A tryptophan and its neighbors: residue-by-residue lessons from a minibinder on a leucine-rich repeat protein

Near the end of this target's chain, a tryptophan sits in a loop and offers a broad, greasy, aromatic face to anything that docks beside it. A few loops away lie a lysine and an arginine, both positively charged, and between these regions runs a stretch containing two tyrosines and a glycine. A binder for this site has to satisfy all three kinds of surface at once.

The target is a leucine-rich repeat protein from Prevotella, and the sequence here may be only one domain of it. Proteins of this family stack short repeats into a curved, elongated body. The binder is a minibinder of 89 residues, built mostly from helices. Every structure and every outcome below is computed; nothing has been measured in a laboratory.

Target sequence: MFSNKEFTSLREIGFFGASELAKGAFKNVVVSGVLIYPSSCKAVSDGCFFNATIDTIDIPASVTYLAGTCFHSSKTKNIIFRSKTPPKLYGYQEFGGKIRMGKIYIPDNSIELYRTKWGSWLPFAPLSEYQG

Starting binder sequence: QSLSLFKKYPELGYEILDKVDDRFEKLKDGDPYSPEAIRRRAKIALDVVKSIDKKKGVLSKEKKEAIRKAYEKSIEEGDLNILLNAIMN

Folding the sequences together gives this model.
Amino acid sequence: MFSNKEFTSLREIGFFGASELAKGAFKNVVVSGVLIYPSSCKAVSDGCFFNATIDTIDIPASVTYLAGTCFHSSKTKNIIFRSKTPPKLYGYQEFGGKIRMGKIYIPDNSIELYRTKWGSWLPFAPLSEYQG
Amino acid sequence: QSLSLFKKYPELGYEILDKVDDRFEKLKDGDPYSPEAIRRRAKIALDVVKSIDKKKGVLSKEKKEAIRKAYEKSIEEGDLNILLNAIMN
């Protein structure tokens, strides 16, 4: 649990084989760099990034599900979803609240599928345009 | 065709989200995922949109009807994103 902590990058913090993270694992967290979500997890946990301020969140293709409120009120410059298939949403404000987003980067050929499944108002952009 | 509400009026989109959240923060639900909690939140979101449109007048008749239908569907399916997408799209 990293709630209410400030980091320059979470890449250096190991997520050694965890199958899931706790509810609100990064709630209120401040990261001025990149957080890479663990590829051992199939879901972004309930409220995982609730009210987090993170420059870039990198969600690997192994993630297939976003639990309720997982990005609620987060402030991000970049969120990357590497899956060609949109993770399923719980259906409860995953991108709600006082949220502020720069771009949501999606594999180039999947953008329309994400728009259809998640909402066309979200700031999707082709992953090939990401200058990380 | 026309851009989504959020793309056309991003400040309005943020105002809607912020005001909805301000109202949601005041709720004292035991289980925020229960059908009753979802119904209450859908009603609040609809009321916020109506209040803002009364002041701004930017929603077409067609958009308002789509929002009304999404409100009912969100309650029926227990999926608040249906309503929020109808508002923001």
């Amino acid at each position: 649990m990293f709630s209410n902590k400030e980091f320059t990058s979470l890449r250096e913090i190991g997520f050694f084989g965890a199958s899931e993270l706790a509810k609100g694992a990064f709630k209120n967290v401040v990261v001025s760099g990149v957080l890479i979500y663990p590829s051992s997890c199939k879901a972004v946990s309930d409220g995982c990034f609730f009210n987090a301020t993170i420059d870039t969140i990198d969600i690997p293709a192994s993630v297939t599900y976003l639990a309720g409120t997982c990005f609620h009120s987060s402030k991000t410059k970049n969120i990357i979803f590497r899956s060609k298939t949109p993770p399923k949403l719980y259906g409860y404000q995953e991108f709600g609240g006082k949220i502020r987003m720069g771009k949501i980067y999606i594999p180039d050929n999947s953008i329309e599928l994400y728009r259809t499944k998640w909402g066309s108002w979200l700031p999707f952009a082709p992953l090939s345009e990401y200058q990380g | 065709q026309s851009l989504s509400l959020f793309k056309k009026y991003p400040e309005l989109g943020y105002e809607i989200l912020d005001k909805v959240d301000d109202r949601f923060e005041k709720l004292k639900d035991g289980d925020p995922y229960s059908p009753e909690a979802i119904r209450r939140r859908a009603k609040i979101a609809l009321d916020v949109v109506k209040s803002i449109d009364k002041k701004k007048g930017v929603l077409s008749k067609e958009k308002k009807e789509a929002i009304r239908k999404a409100y009912e569907k969100s309650i029926e399916e227990g999926d608040l994103n249906i309503l929020l997408n109808a508002i923001m799209n």

The tryptophan is W121 of the target. In the starting model, the binder's F6, L17 and M88 rest against it, while N85 and N89 add hydrogen bonds around it. The charged pair is K98 and R100, faced by the acidic residues D18, D21, D22 and E25 on the binder's first helix. The tyrosines are Y90 and Y92, met by Y33, I38, R41 and L80. N81, at the start of the binder's fourth helix, reaches G91, Q93 and E94. Each mutant below is compared with the incumbent, the best design so far.

Q: What does D18Y do? D18 sits on the binder's first helix, where it lies against K98 and forms a salt bridge with R100.

A: The mutant shows a large predicted loss, and D18 stays. Y18 still lies against K98, but the salt bridge to R100 is gone. Elsewhere, P32's backbone hydrogen bond to Y92 and Y33's hydrogen bond to D46 also disappear. The likely reason is charge: tyrosine is neutral and cannot pair with R100 as an aspartate does.

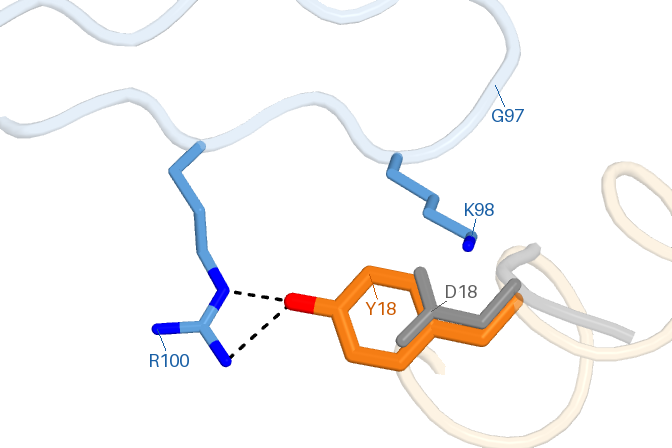
D18Y beside G97, K98 and R100 of the target, with the old side chain in gray, the new one in orange and the target's residues in blue. Each close-up shows one of several predicted models, with close polar atoms joined by dashes; the discussion ignores those that don't recur across predictions.

Q: How does the pair Y14F and Y33W fare? Y14, on the first helix, leans on R100. Y33, in a loop, hydrogen-bonds to D46 and lies against Y90 and Y92.

A: A large predicted loss follows, so both tyrosines remain. The model finds no trustworthy placement for this mutant, which leaves no new contacts to read. Both substitutions remove a tyrosine hydroxyl, and that may matter, but the two changes arrive together and neither can be blamed alone.

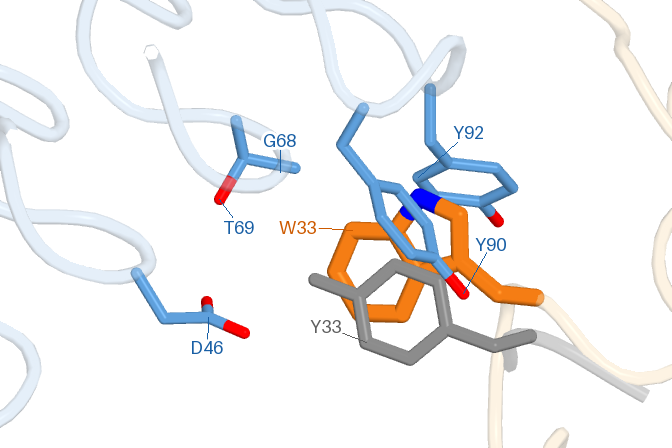
Y33W laid onto the earlier design's pose, with D46, G68, T69, Y90 and Y92 of the target.

Q: What if Y14F comes with D18N instead? Y14 again starts against R100, and D18 again holds its salt bridge to R100 and its contact with K98.

A: The incumbent survives, because this mutant too takes a large predicted loss. Its docking is not modelled reliably. Asparagine is close to aspartate in size but has no negative charge, so a lost attraction to R100 is a reasonable inference. Y14F may contribute as well; the pair does not separate them.

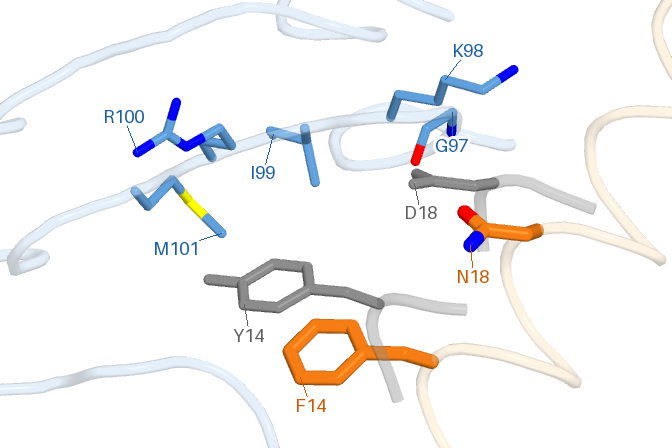
D18N and Y14F near G97, K98, I99, R100 and M101 of the target.

Q: What comes of M88L? M88 is near the end of the fourth helix, and its side chain rests on W121.

A: This is a predicted gain, and the mutant becomes the incumbent, with L88 carried forward. L88 keeps the same partner, W121. Both side chains are greasy and similar in size, so the contact list alone does not explain the improvement; leucine's branched, less flexible shape may simply suit the tryptophan better.

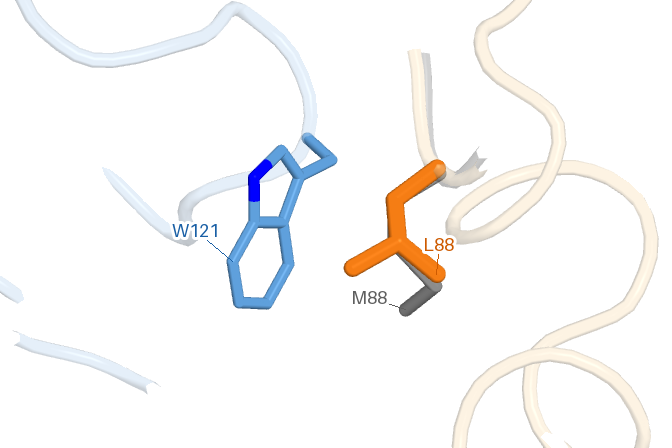
M88L against W121 of the target.

Q: And L88F together with N89Q? L88 now covers W121. Its neighbor N89, the binder's final residue, lies against G119 and S120, and hydrogen-bonds to S120 and to the backbone of S120 and W121.

A: The prediction turns sharply downward, a large loss, and L88 and N89 are kept. No dependable pose emerges. Both new side chains are larger than the ones they replace, so crowding is a possible cause, though the pairing hides which substitution does the harm.

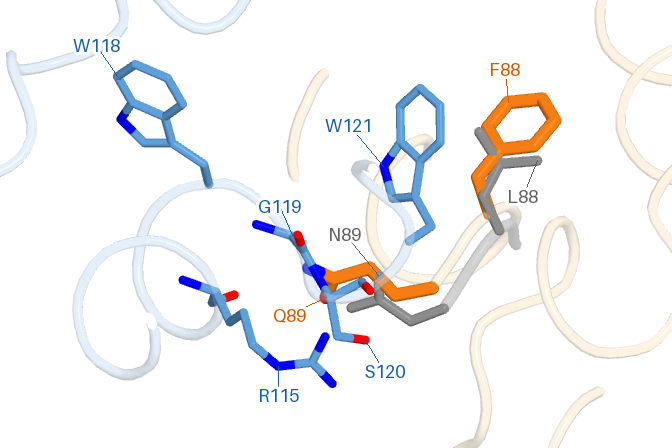
N89Q and L88F laid onto the earlier design's pose, with R115, W118, G119, S120 and W121 of the target.

Q: What happens with D21M? D21, on the first helix, forms a salt bridge with K98, hydrogen-bonds to H72 and lies against G97 and K98.

A: A large predicted loss, and D21 stays. The binder settles in a different pose, where M21 touches G96, G97 and W121 instead. Its listed contacts with H72 and K98 are gone. Methionine is uncharged and greasy, so it probably cannot replace what an acid offers beside a lysine.

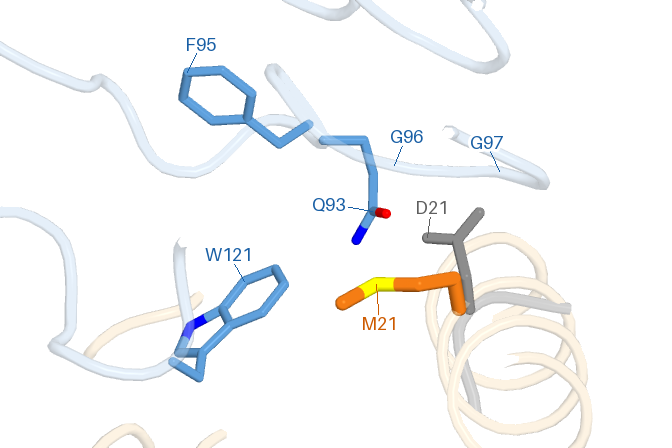
D21M, with the old binder laid onto the new pose, near Q93, F95, G96, G97 and W121 of the target.

Q: Does N89D alter anything? N89 still holds G119 and S120, with hydrogen bonds to S120 and to the backbone of S120 and W121.

A: There is no real predicted change, and the incumbent keeps N89. D89 reproduces every one of those contacts. Aspartate and asparagine are nearly the same size and both are polar, which probably explains why the swap is tolerated.

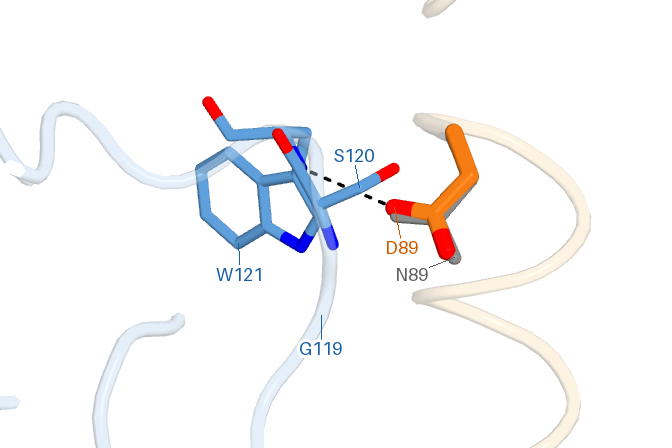
N89D beside G119, S120 and W121 of the target.

Q: What do Y14Q and N81Y do together? Y14 leans on R100. N81 lies against G91, hydrogen-bonds to the backbone of Q93 and also hydrogen-bonds to E94.

A: The result is another large predicted loss, and both original residues remain. The mutant has no reliable modelled pose. Tyrosine is much bulkier than asparagine and lacks its amide group, which may cost the contacts around Q93 and E94. Y14Q also removes an aromatic ring, so the blame stays shared.

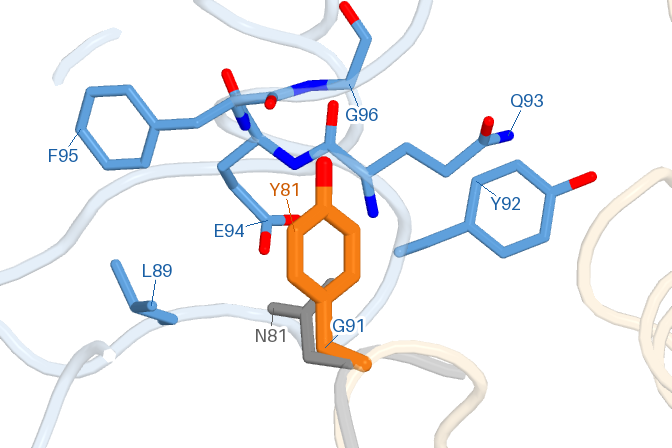
N81Y laid onto the earlier design's pose, with L89, G91, Y92, Q93, E94, F95 and G96 of the target.

Q: How does L88V compare? L88 is the leucine brought in by the earlier substitution, and it rests on W121.

A: For this single change the model predicts a large loss, so L88 holds its place. The new pose is too uncertain to give contacts for V88. Valine is greasy too, but smaller, and it likely covers less of the tryptophan.

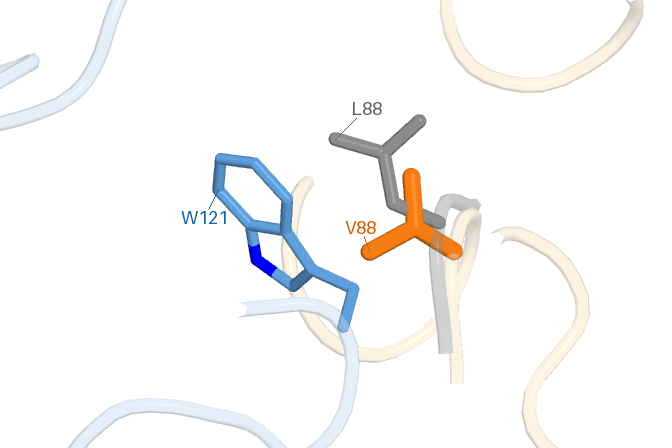
L88V near W121 of the target.

Q: What about D21Q with N81Y? D21 brings its salt bridge to K98 and its hydrogen bond to H72. N81 brings its contacts with G91, Q93 and E94.

A: Again the loss is predicted to be large, and the incumbent stands. The interface is not confidently placed. Glutamine is polar but neutral, so it cannot form D21's salt bridge with K98. That is a plausible part of the loss, but N81Y is present too and the effects cannot be divided.

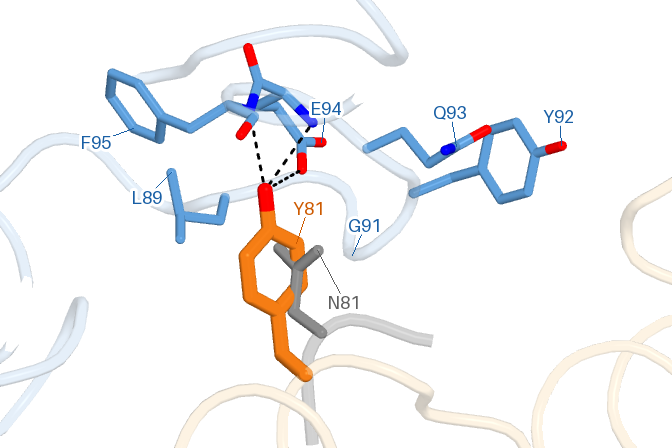
N81Y near L89, G91, Y92, Q93, E94 and F95 of the target.

Q: What does N81W do by itself? N81 starts with the same set of partners: G91, the backbone of Q93, and E94.

A: A large predicted loss, this time from one substitution, and N81 stays. The model offers no secure position for W81. Tryptophan is far larger than asparagine and has no amide group, so it probably neither fits the space nor replaces the polar contacts.

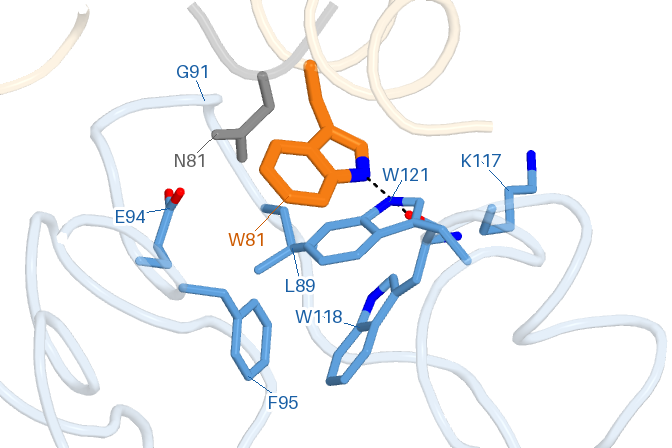
N81W near L89, G91, E94, F95, K117, W118 and W121 of the target.

Q: Can L80V serve? L80, on the fourth helix, lies against Y92 and Q93, and its backbone shares a hydrogen bond with the backbone of G91.

A: The mutant suffers a large predicted loss, and L80 remains. V80 keeps only a marginal contact with G91. Farther away, S4 comes off W121 and Y33 loses its hydrogen bond to D46. Valine's shorter side chain probably reaches too little of the target surface.

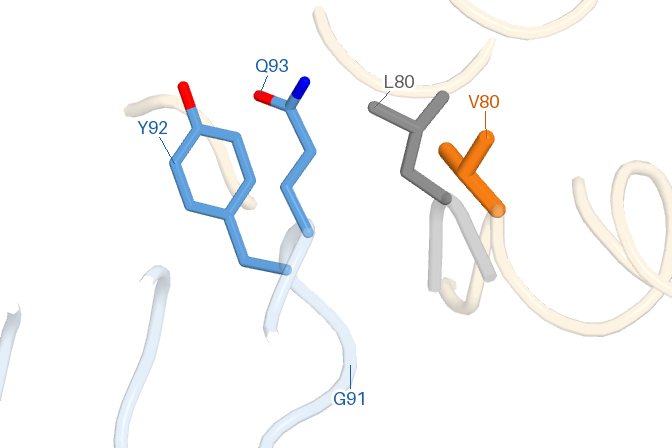
L80V near G91, Y92 and Q93 of the target.

Q: What follows from Y33F and N81S? Y33 hydrogen-bonds to D46 and lies against Y90 and Y92. N81 holds G91, the backbone of Q93, and E94.

A: A large predicted loss follows, and neither substitution is kept. F33 still covers Y90 and Y92 but has no hydroxyl with which to bond D46, while S81 holds nothing steadily. Y14 gains a hydrogen bond to the backbone of M101 and P32 now touches Y92, yet D21 loses H72, R41 no longer lies against Y92, and D79 leaves G91. Lost polar contacts at both positions may contribute, in unknown shares.

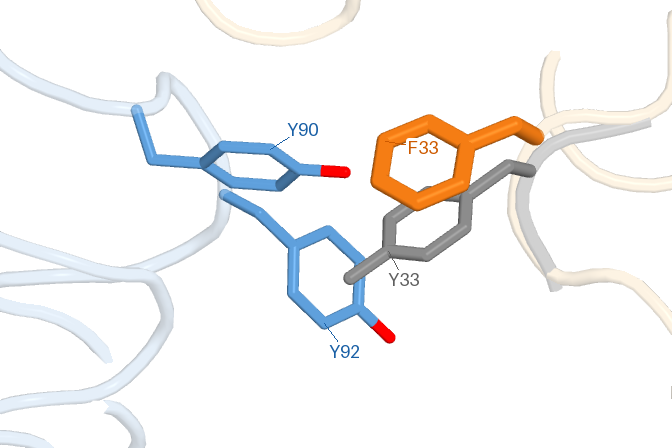
Y33F, with the old binder laid onto the new pose, near Y90 and Y92 of the target.

Q: What do K7Q and D79N bring? K7, in a loop near the start of the binder, sits close to R115, which has the same positive charge. D79, in the loop before the fourth helix, lies against G91.

A: A predicted gain, and both Q7 and N79 enter the incumbent. Q7 only grazes R115 and S120, N79 still lies against G91, and N81 adds a backbone hydrogen bond with the backbone of G91. Removing a like-charge repulsion at R115 is one likely benefit, but the two substitutions are not tested apart.

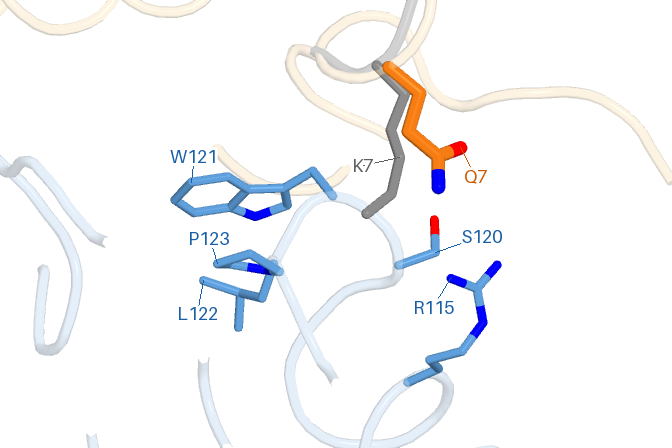
K7Q near R115, S120, W121, L122 and P123 of the target.

Q: How does S4F do? S4, in the loop at the start of the binder, lies against W121.

A: The mutant takes a large predicted loss, and S4 stays. The model gives no pose worth trusting. Phenylalanine is much larger than serine, so it may not fit where the small residue does, even with an aromatic partner nearby.

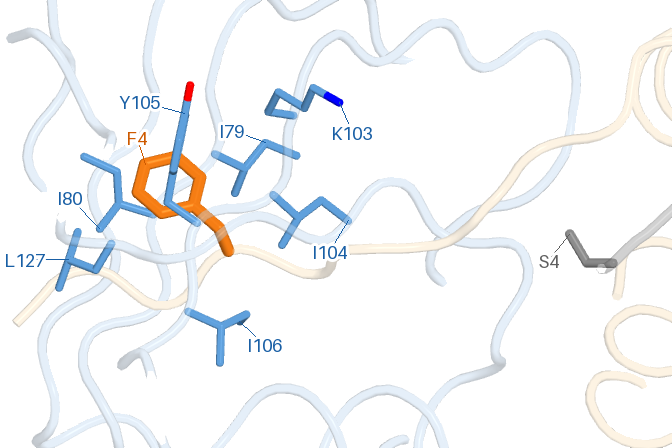
S4F laid onto the earlier design's pose, with I79, I80, K103, I104, Y105, I106 and L127 of the target.

Q: And F6K? F6, in the same loop, lies against W121.

A: Here too the predicted loss is large, and F6 is retained. K6 has no confidently modelled contacts. The substitution exchanges a greasy aromatic ring for a flexible charged chain, which is probably a poorer partner for the tryptophan.

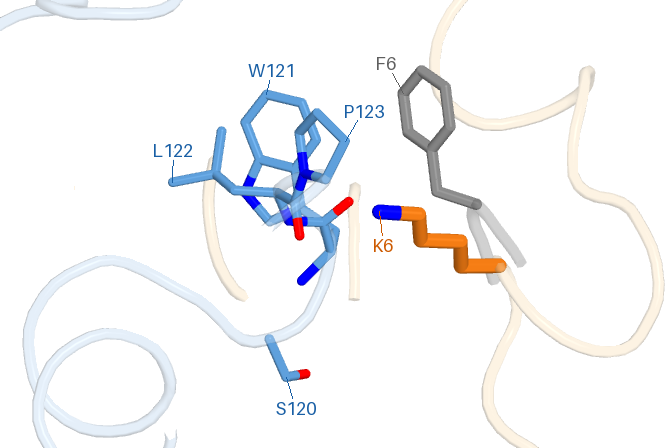
F6K laid onto the earlier design's pose, with S120, W121, L122 and P123 of the target.

Q: What do L5F and L83I do? L5 is in the first loop and L83 on the fourth helix, and neither has a steady contact with the target.

A: The pair gives a predicted gain, and F5 and I83 join the incumbent. Neither new residue touches the target steadily either, so the contacts do not explain the improvement. An effect within the binder itself is possible, but remains a guess.

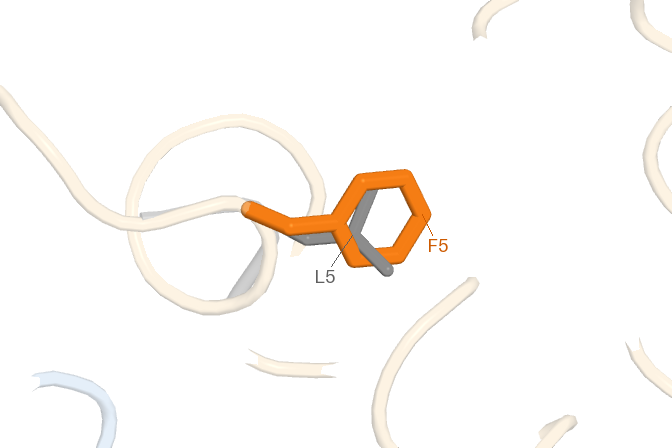
L5F, with no target residue close enough to be drawn.

That mutant is the best design overall. It differs from the start by L5F, K7Q, D79N, L83I and M88L, and together these give a large predicted gain over the starting binder. The model is confident in its interface, though whether it really binds is unknown.

Final binder sequence: QSLSFFQKYPELGYEILDKVDDRFEKLKDGDPYSPEAIRRRAKIALDVVKSIDKKKGVLSKEKKEAIRKAYEKSIEEGNLNIILNAILN

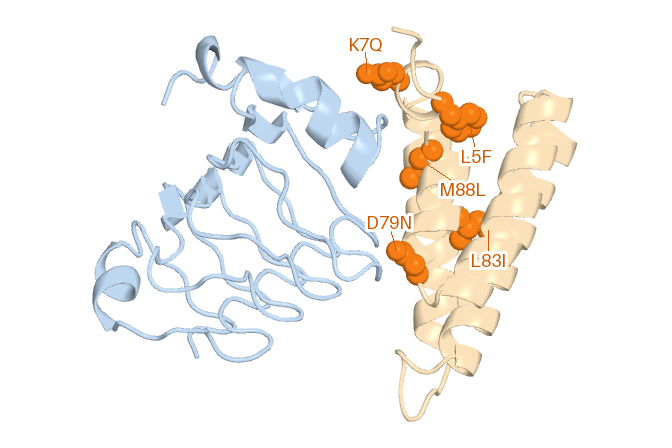
The whole final complex, with the target in pale blue, the binder in pale orange and the side chains that differ from the start as orange spheres.

What does this target want from a binder? Around W121, the predictions favor greasy side chains of the right size. At position 88, leucine does better than methionine and much better than valine; phenylalanine also fails, though only alongside N89Q. Position 6 favors phenylalanine over lysine, and position 4 favors a small serine over phenylalanine. At position 89, asparagine and aspartate do equally well.

Facing K98 and R100, the predictions favor acids. D18 and D21 each lose badly when replaced alone by a neutral residue, and the paired mutants agree without proving more. D22 and E25 also bridge K98, but they are not tested. Near R115 the advice reverses: avoid a positive charge, with the caution that K7Q is tried only together with D79N.

Along Y90 to E94, leucine is favored over valine at position 80, and asparagine at position 81. Tryptophan fails there alone, while tyrosine and serine fail only in company. Keeping tyrosine at positions 14 and 33 is the safer choice, although every substitution there is paired with another. The broad lesson is to match grease to the tryptophan, acid to the lysine and arginine, and a compact amide to the stretch from G91 to E94, and to be wary of bulk where a small residue already fits.